The target was a thioesterase from Alphaproteobacteria.

Target sequence: MTLAKVQGLIASGGTPPIGETLGFRLVDAGDGWAAFEGVPGPEHYNPMGTVHGGYAATLLDSACGIAVVTKLADDQAMTTLELKTSYLKAMTGTTGTVRAEGRVISIGRRVAYTEASLTDEAGRLLATASSTLLVMGA

Starting nanobody (VHH), numbered sequentially along the chain: QLQLVESGGGLVQAGGSMRLSCAASGSIIDKWMGWHRQAPGKQRELVAAIVKDASDADDSVKGRFTISRDNTKNTVYLQMNSLKVEDTAVYYCARLDRGKGLKRYWGQGTQVTVSS

Backbone model:
Amino acid sequence: MTLAKVQGLIASGGTPPIGETLGFRLVDAGDGWAAFEGVPGPEHYNPMGTVHGGYAATLLDSACGIAVVTKLADDQAMTTLELKTSYLKAMTGTTGTVRAEGRVISIGRRVAYTEASLTDEAGRLLATASSTLLVMGA
Amino acid sequence: QLQLVESGGGLVQAGGSMRLSCAASGSIIDKWMGWHRQAPGKQRELVAAIVKDASDADDSVKGRFTISRDNTKNTVYLQMNSLKVEDTAVYYCARLDRGKGLKRYWGQGTQVTVSS
């Protein structure tokens, strides 16, 4: 998959199955970066009444992964080896739209390193992530 | 195609109560539904949301406003208690379709005016 195919997916409004399940979608991408948006709700809550950290982690992981895909050739693939997430501010069902933006920091023949941030509509930082990915098929 | 029609707004004295209703033209059973408000000169803000049986209200109205729904009537409610002049706004019902590119549908709004 390439940047052109990623941009085609955005234009068609396609929603990967995990995005339908959790209520988020890929909204933008360029060379070495990608952005997802979602609207967390009370159905995403942990037992303590805030949005589960897994919701944020899934958005951040997706942003990191698609950022790498924008750097790949058609005959290449990738898989996530590590995701580290730091949670800075709790989300609730009234947080509104959140944006996860991921960027390739370094990419070599076999390994990519990425970072991502999750922000609310006012631009406040909610969470961050770093991720290491394996590049395959070259 | 989907229509959301708000009702129940009007003039109310501070300390009073009011219930807003939002009638949907289709099923709301598994849908994200929310109430937003927009005061004069301010941005529209989300004040309460409900999905299935899970609900929450914004901290600014928590304890005073409660969102609920009746699936047999395809209707969402906002019960507003202990109303303050600061609650004066146009209140909008909204639905988010998570399977359709996060498309949000809006009602026409209903005016709530709280007098001192």

All structures and binding effects described here were predicted computationally, not measured.

The first variant combined the binder mutations S55->G in CDR2 with R98->T and G99->R in CDR3, and the prediction was reduced binding. Neither it nor the starting nanobody could be placed reliably on the target, so no contact explained the difference. The starting sequence remained the parent.

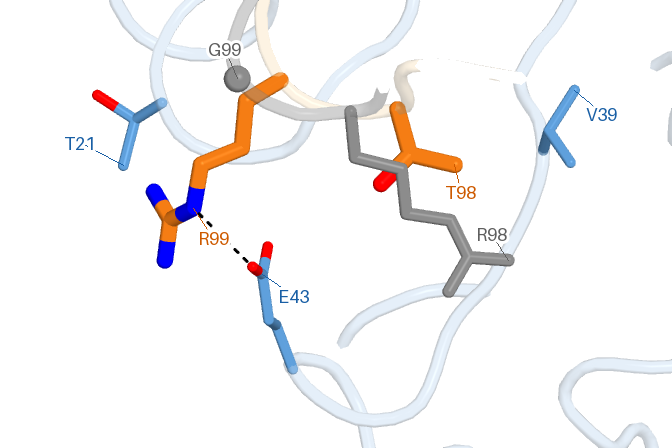
R98->T and G99->R near target T21, V39 and E43, with the old binder laid onto the new pose (old side chains gray, new ones orange, target residues blue). Dashes in these pictures mark polar contacts in a single prediction; the text counts only contacts that most of the models share.

The CDR3 pair R98->K and L102->G was predicted to weaken the interaction. It kept the positive charge at 98 and removed a hydrophobic side chain at 102, but the binding mode was again too uncertain to interpret. Neither mutation was kept.

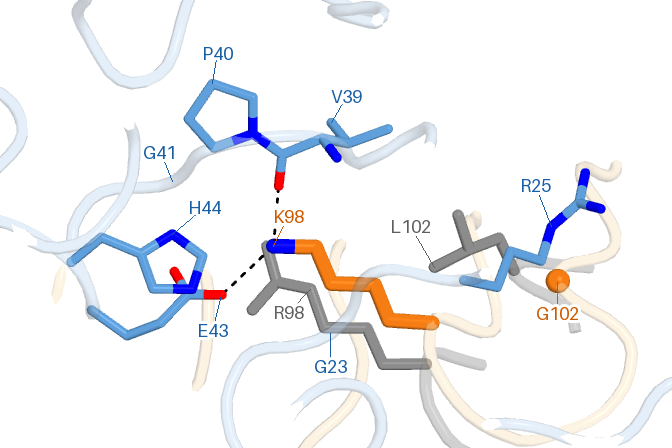
R98->K and L102->G near target G23, R25, V39 and E43.

After W32->Y in CDR1 and D58->Y in CDR2, the nanobody was expected to bind more tightly. A defined binding mode emerged, in which binder Y58 lay against target loop residues G93 and T94, while binder Y32 grazed target P40, G41 and G93. An aromatic ring can rest on the backbone that glycine leaves exposed, which may have favored Y58, although neither mutation was tested alone. This variant became the parent.

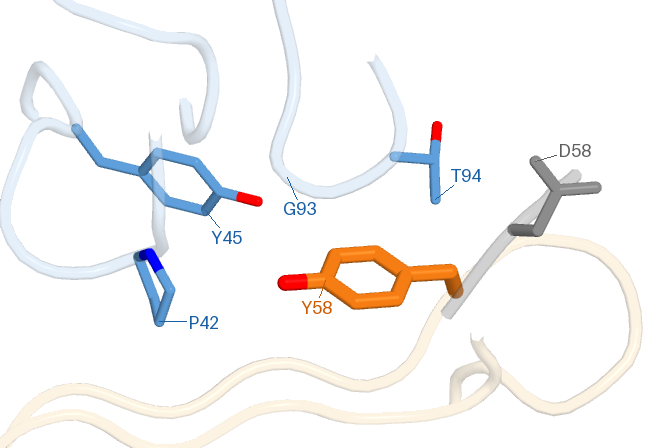
D58->Y near target P42, Y45, G93 and T94.

Given D56->F in CDR2, the expectation was greatly diminished binding. In the parent, D56 had rested against target Y45 and formed a hydrogen bond with it, whereas the variant had no reliable placement. A phenyl ring cannot replace that bond, which suggested that target Y45 was better served by a small polar partner.

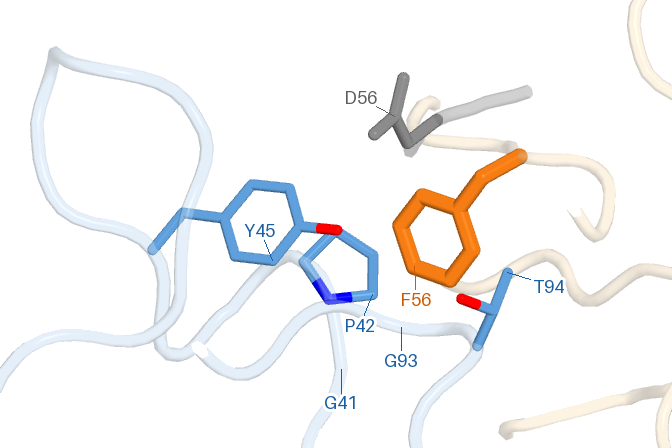
D56->F near target P42, Y45 and G93.

Modelling S55->G in CDR2 suggested much poorer binding. Binder S55 had only brushed target P42, so its contact did little to explain why the variant lost a defined position on the target. Glycine may have loosened the loop that presented the neighboring binder residues A54 and D56.

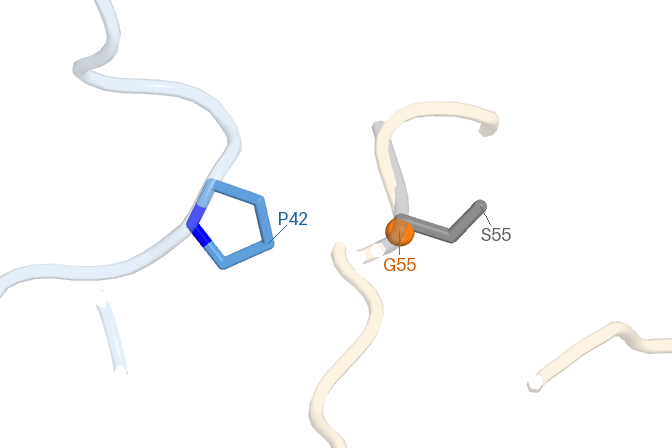
S55->G near target P42.

For Y32->R, A49->Q and L96->P, one in each CDR, the prediction was sharply reduced binding. Binder L96 had packed against target V39, while binder Y32 and A49 had skimmed the target's P40 to P42 stretch. The variant's orientation was unresolved. Proline could have both removed hydrophobic contact and distorted CDR3, but its effect was not separable from the others.

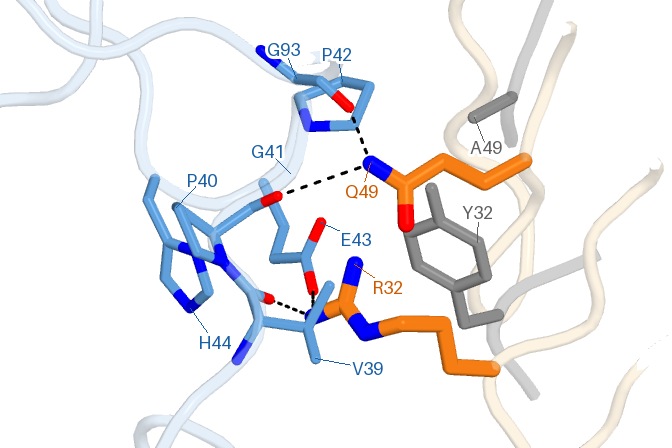
Y32->R and A49->Q near target P40, G41, P42 and G93.

Together, V51->R in CDR2 and R98->V and K100->W in CDR3 were predicted to weaken the interaction greatly. Binder R98 had lain against target G23, hydrogen-bonded to the V39 backbone and formed a salt bridge with E43. Binder V51 and K100 had contacted target E43 and G13, respectively. No dependable complex remained, plausibly in part because valine could supply neither of arginine's polar interactions.

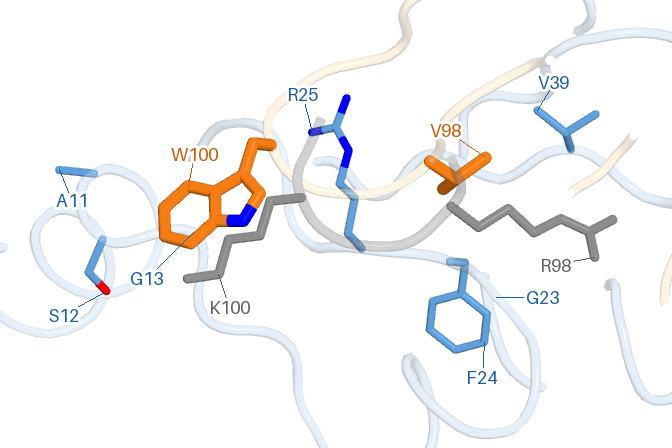
R98->V and K100->W near target G13, G23 and V39.

After V51->N, D56->V and R98->Q, the nanobody was expected to bind far more loosely. The mutations replaced the side chains that had engaged target E43 and Y45, and the binding mode became uncertain. Glutamine lacks the charge for a salt bridge and valine's side chain cannot hydrogen-bond, so either loss could have contributed.

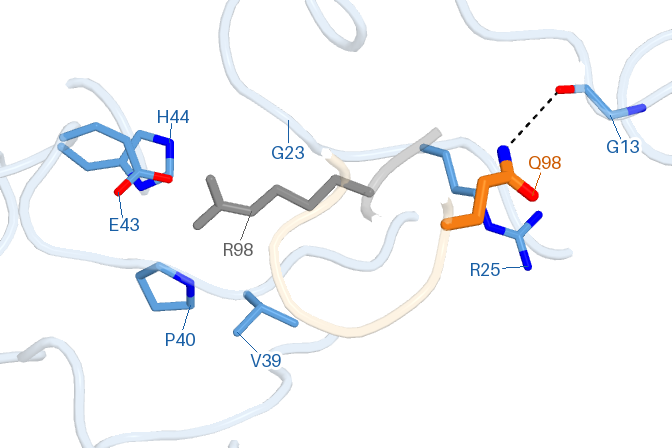
R98->Q near target G23, V39 and E43.

Given A54->M in CDR2 with G99->W and L102->S in CDR3, modelled binding was strongly diminished. Binder A54 had sat against target P42 and E43, binder L102 against target strand residues R25 and E37, and binder G99 at the edge of target R25. The variant could not be positioned with confidence. Added bulk and lost leucine packing were both possible causes.

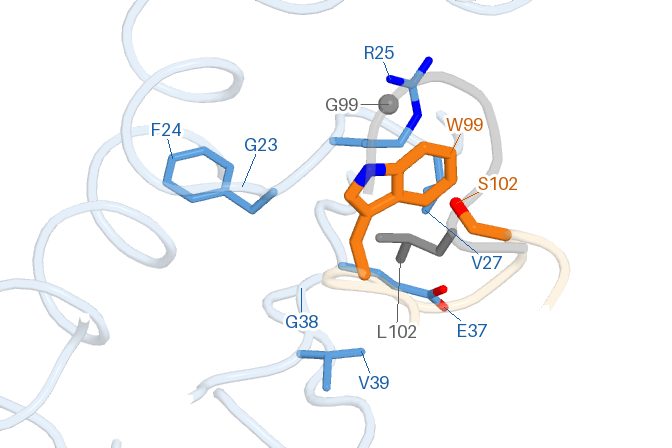
G99->W and L102->S near target G23, R25 and E37, with the variant laid onto the parent's pose.

Evaluating A54->V, L96->H and G99->A suggested much poorer binding. No clear binding mode survived. Histidine put a more polar group where binder L96 had met hydrophobic target V39, a plausible mismatch, though the larger side chains at binder positions 54 and 99 could also have mattered.

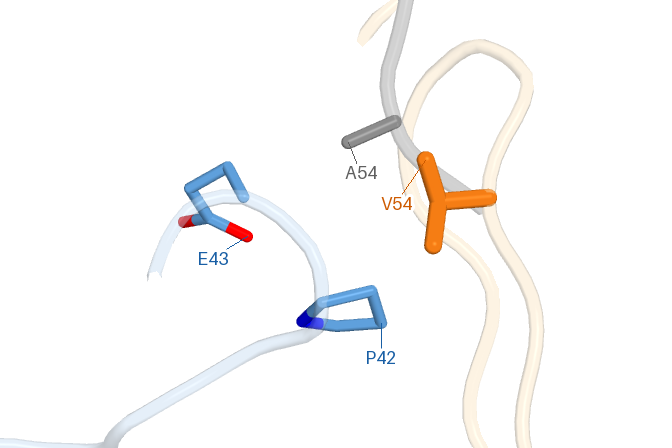
A54->V near target P42 and E43.

For A49->V and V51->H in CDR2, the predicted result was greatly reduced binding. Binder A49 had just reached target P42, and binder V51 had fitted against target E43. Both replacements were larger and might have crowded this target loop, but the variant's placement was too uncertain to confirm that. The parent still carried only W32->Y and D58->Y.

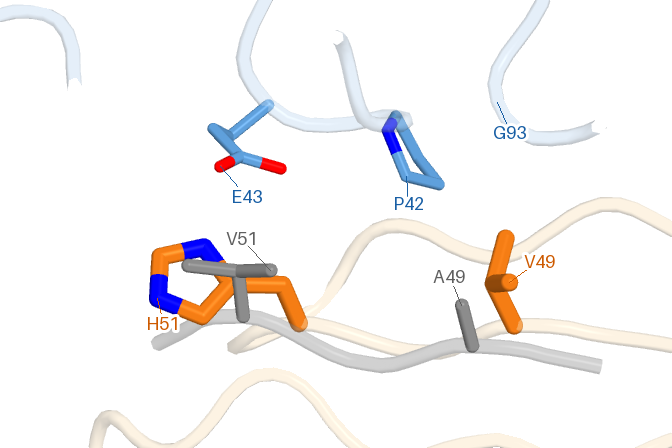
A49->V and V51->H near target P42, E43 and G93.

The single CDR3 mutation G99->T was predicted to strengthen the interaction. Where glycine had only grazed target R25, threonine packed against target T15, G23 and the helix residue E20. Binder K100 lost its contact with target G13, but filling this space with a compact side chain apparently outweighed that loss. This variant became the parent.

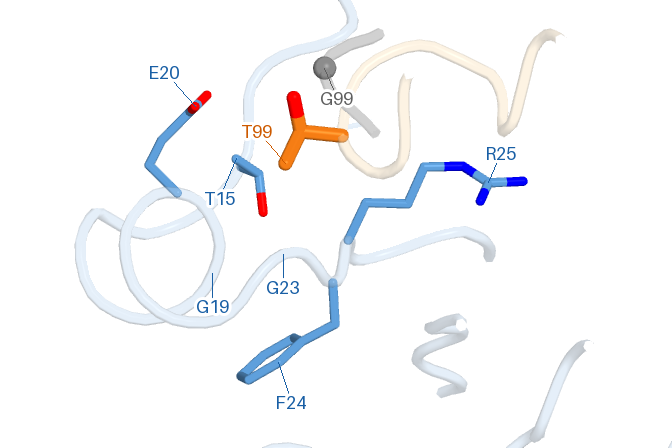
G99->T near target T15, E20, G23 and R25.

After D53->G and A54->F in CDR2 and G101->S in CDR3, the nanobody was expected to bind much more tightly. Binder F54 contacted target P42 and E43 as alanine had, but offered an aromatic face, which often pairs well with proline. Binder position 53 made no persistent contact before or after, and position 101 stayed at the margin of target R25. The backbone of binder K100 also gained a hydrogen bond to target R25. Better packing and altered loop geometry may both have helped, and no mutation could be credited alone. All three were carried forward.

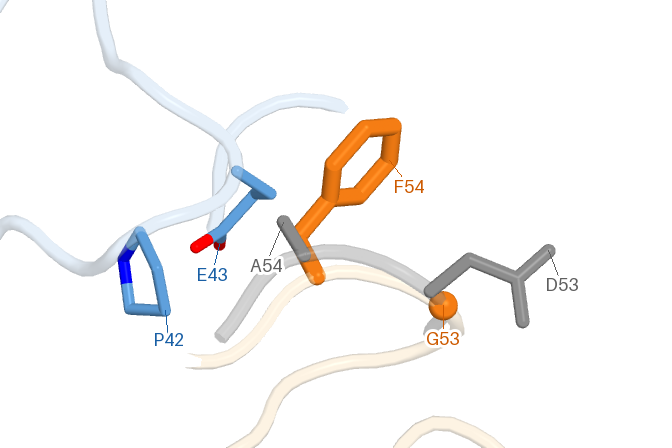
A54->F and D53->G with target P42 and E43.

Given R98->Y, the expectation was severely diminished binding. The parent's arginine had packed against target G23 and V39, bonded to the V39 backbone and paired with E43, whereas the variant had no well-defined orientation. This isolated change suggested that a large side chain able to hydrogen-bond was insufficient without arginine's charge and flexible reach.

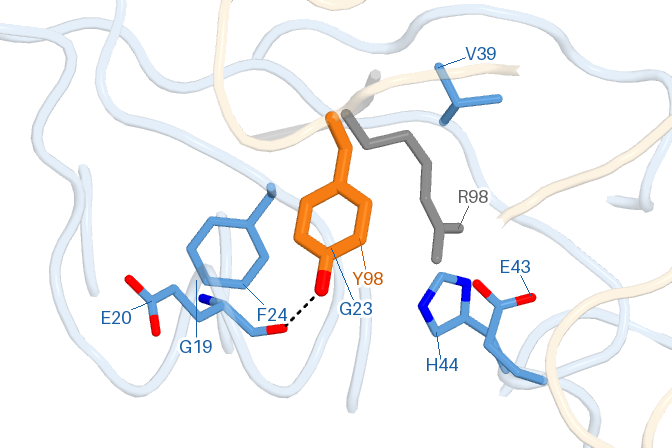
R98->Y near target G23, V39 and E43.

Modelling F54->N with Y58->W suggested far poorer binding. These CDR2 mutations removed the ring beside target P42 and E43 and enlarged the one against target G93 and T94, and no trustworthy placement remained. Lost nonpolar surface, a poor fit for tryptophan or both could have been responsible.

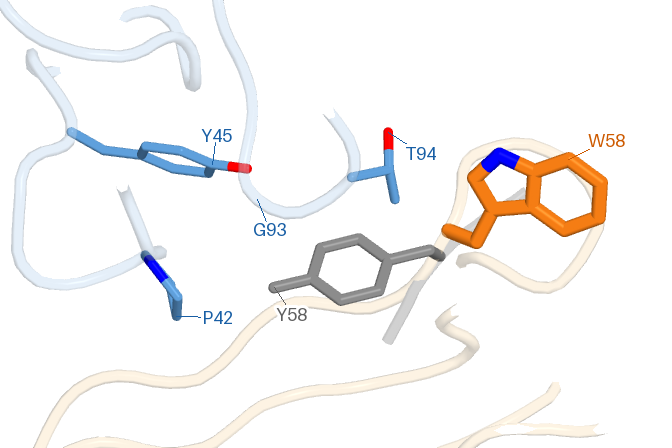
Y58->W near target P42, Y45, G93 and T94.

For T99->Y and L102->F in CDR3, the prediction was markedly reduced binding. Binder F102 kept leucine's contacts with target R25 and E37 and extended to G38 and V39. However, binder Y99 retained only target E20, losing the G23 contact and the backbone hydrogen bond to R25, and binder R98 no longer packed against target V39. The two rings appeared to gain surface at the expense of more useful interactions.

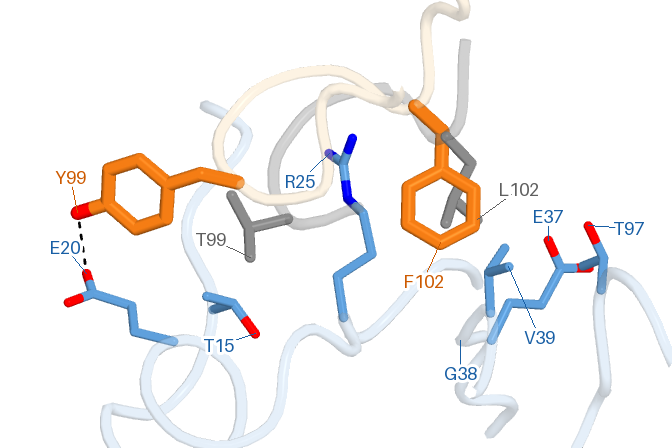
T99->Y and L102->F near target E20, R25, E37 and V39.

On its own, S101->E in CDR3 was predicted to weaken the interaction substantially. Like serine, glutamate only brushed target R25, forming no salt bridge despite the opposite charges. Binder T99 lost its packing against target G23 and its backbone bond to R25, and binder R98 lost its packing against target V39. The cost therefore seemed to arise indirectly, through a shift in the loop.

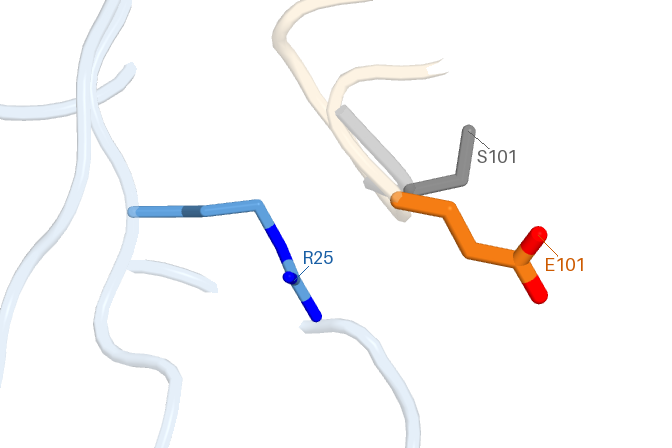
S101->E near target R25.

After Y32->N in CDR1 and L96->F and R104->W in CDR3, the nanobody was expected to bind much more loosely. All three parent residues had bordered target V39, with binder L96 making the firmest contact. The variant lacked a reliable binding mode, perhaps because redistributing bulk around that valine spoiled the fit. The parent was retained.

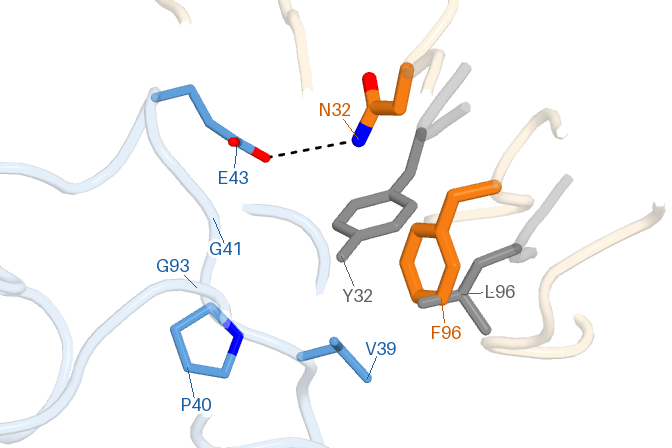
Y32->N and L96->F near target V39, P40, G41 and G93.

The best design overall carried W32->Y, D53->G, A54->F, D58->Y, G99->T and G101->S. It was predicted to bind far better than the starting nanobody, with moderate confidence in the modelled interface.

Final sequence: QLQLVESGGGLVQAGGSMRLSCAASGSIIDKYMGWHRQAPGKQRELVAAIVKGFSDAYDSVKGRFTISRDNTKNTVYLQMNSLKVEDTAVYYCARLDRTKSLKRYWGQGTQVTVSS

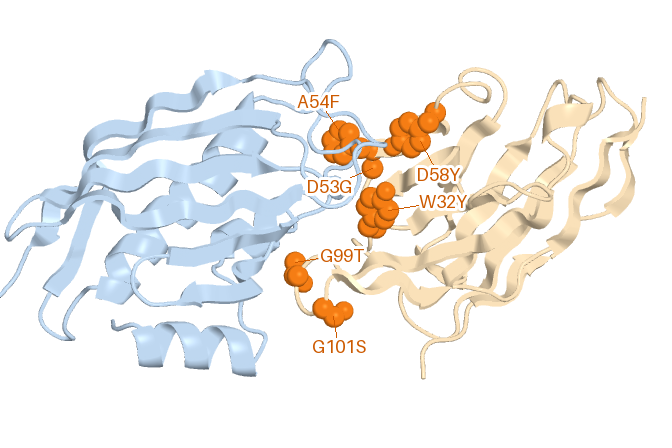
The final complex, with the target pale blue, the binder pale orange and side chains that differ from the start as orange spheres.

The predictions favored a binder that engaged the target's V39 to Y45 loop with both CDR2 and CDR3. In CDR2, this meant a compact V51 against target E43, an aromatic F54 against target P42 and E43, a small hydrogen-bonding D56 at target Y45, and Y58 against target G93 and T94. In CDR3, it meant a long, positive R98 reaching target E43 and the V39 backbone, and a compact T99 against target E20 and G23. Aliphatic L96 covered target V39, L102 covered target R25 and E37, and the backbone of binder residues 99 and 100 hydrogen-bonded to target R25. Single mutations supported the choices at 56, 98 and 99, while the other preferences rested on combined changes. The predictions disfavored glycine at binder position 55, phenylalanine at 56, tyrosine at 98 and glutamate at 101, as well as the combinations that put large aromatic side chains into CDR3.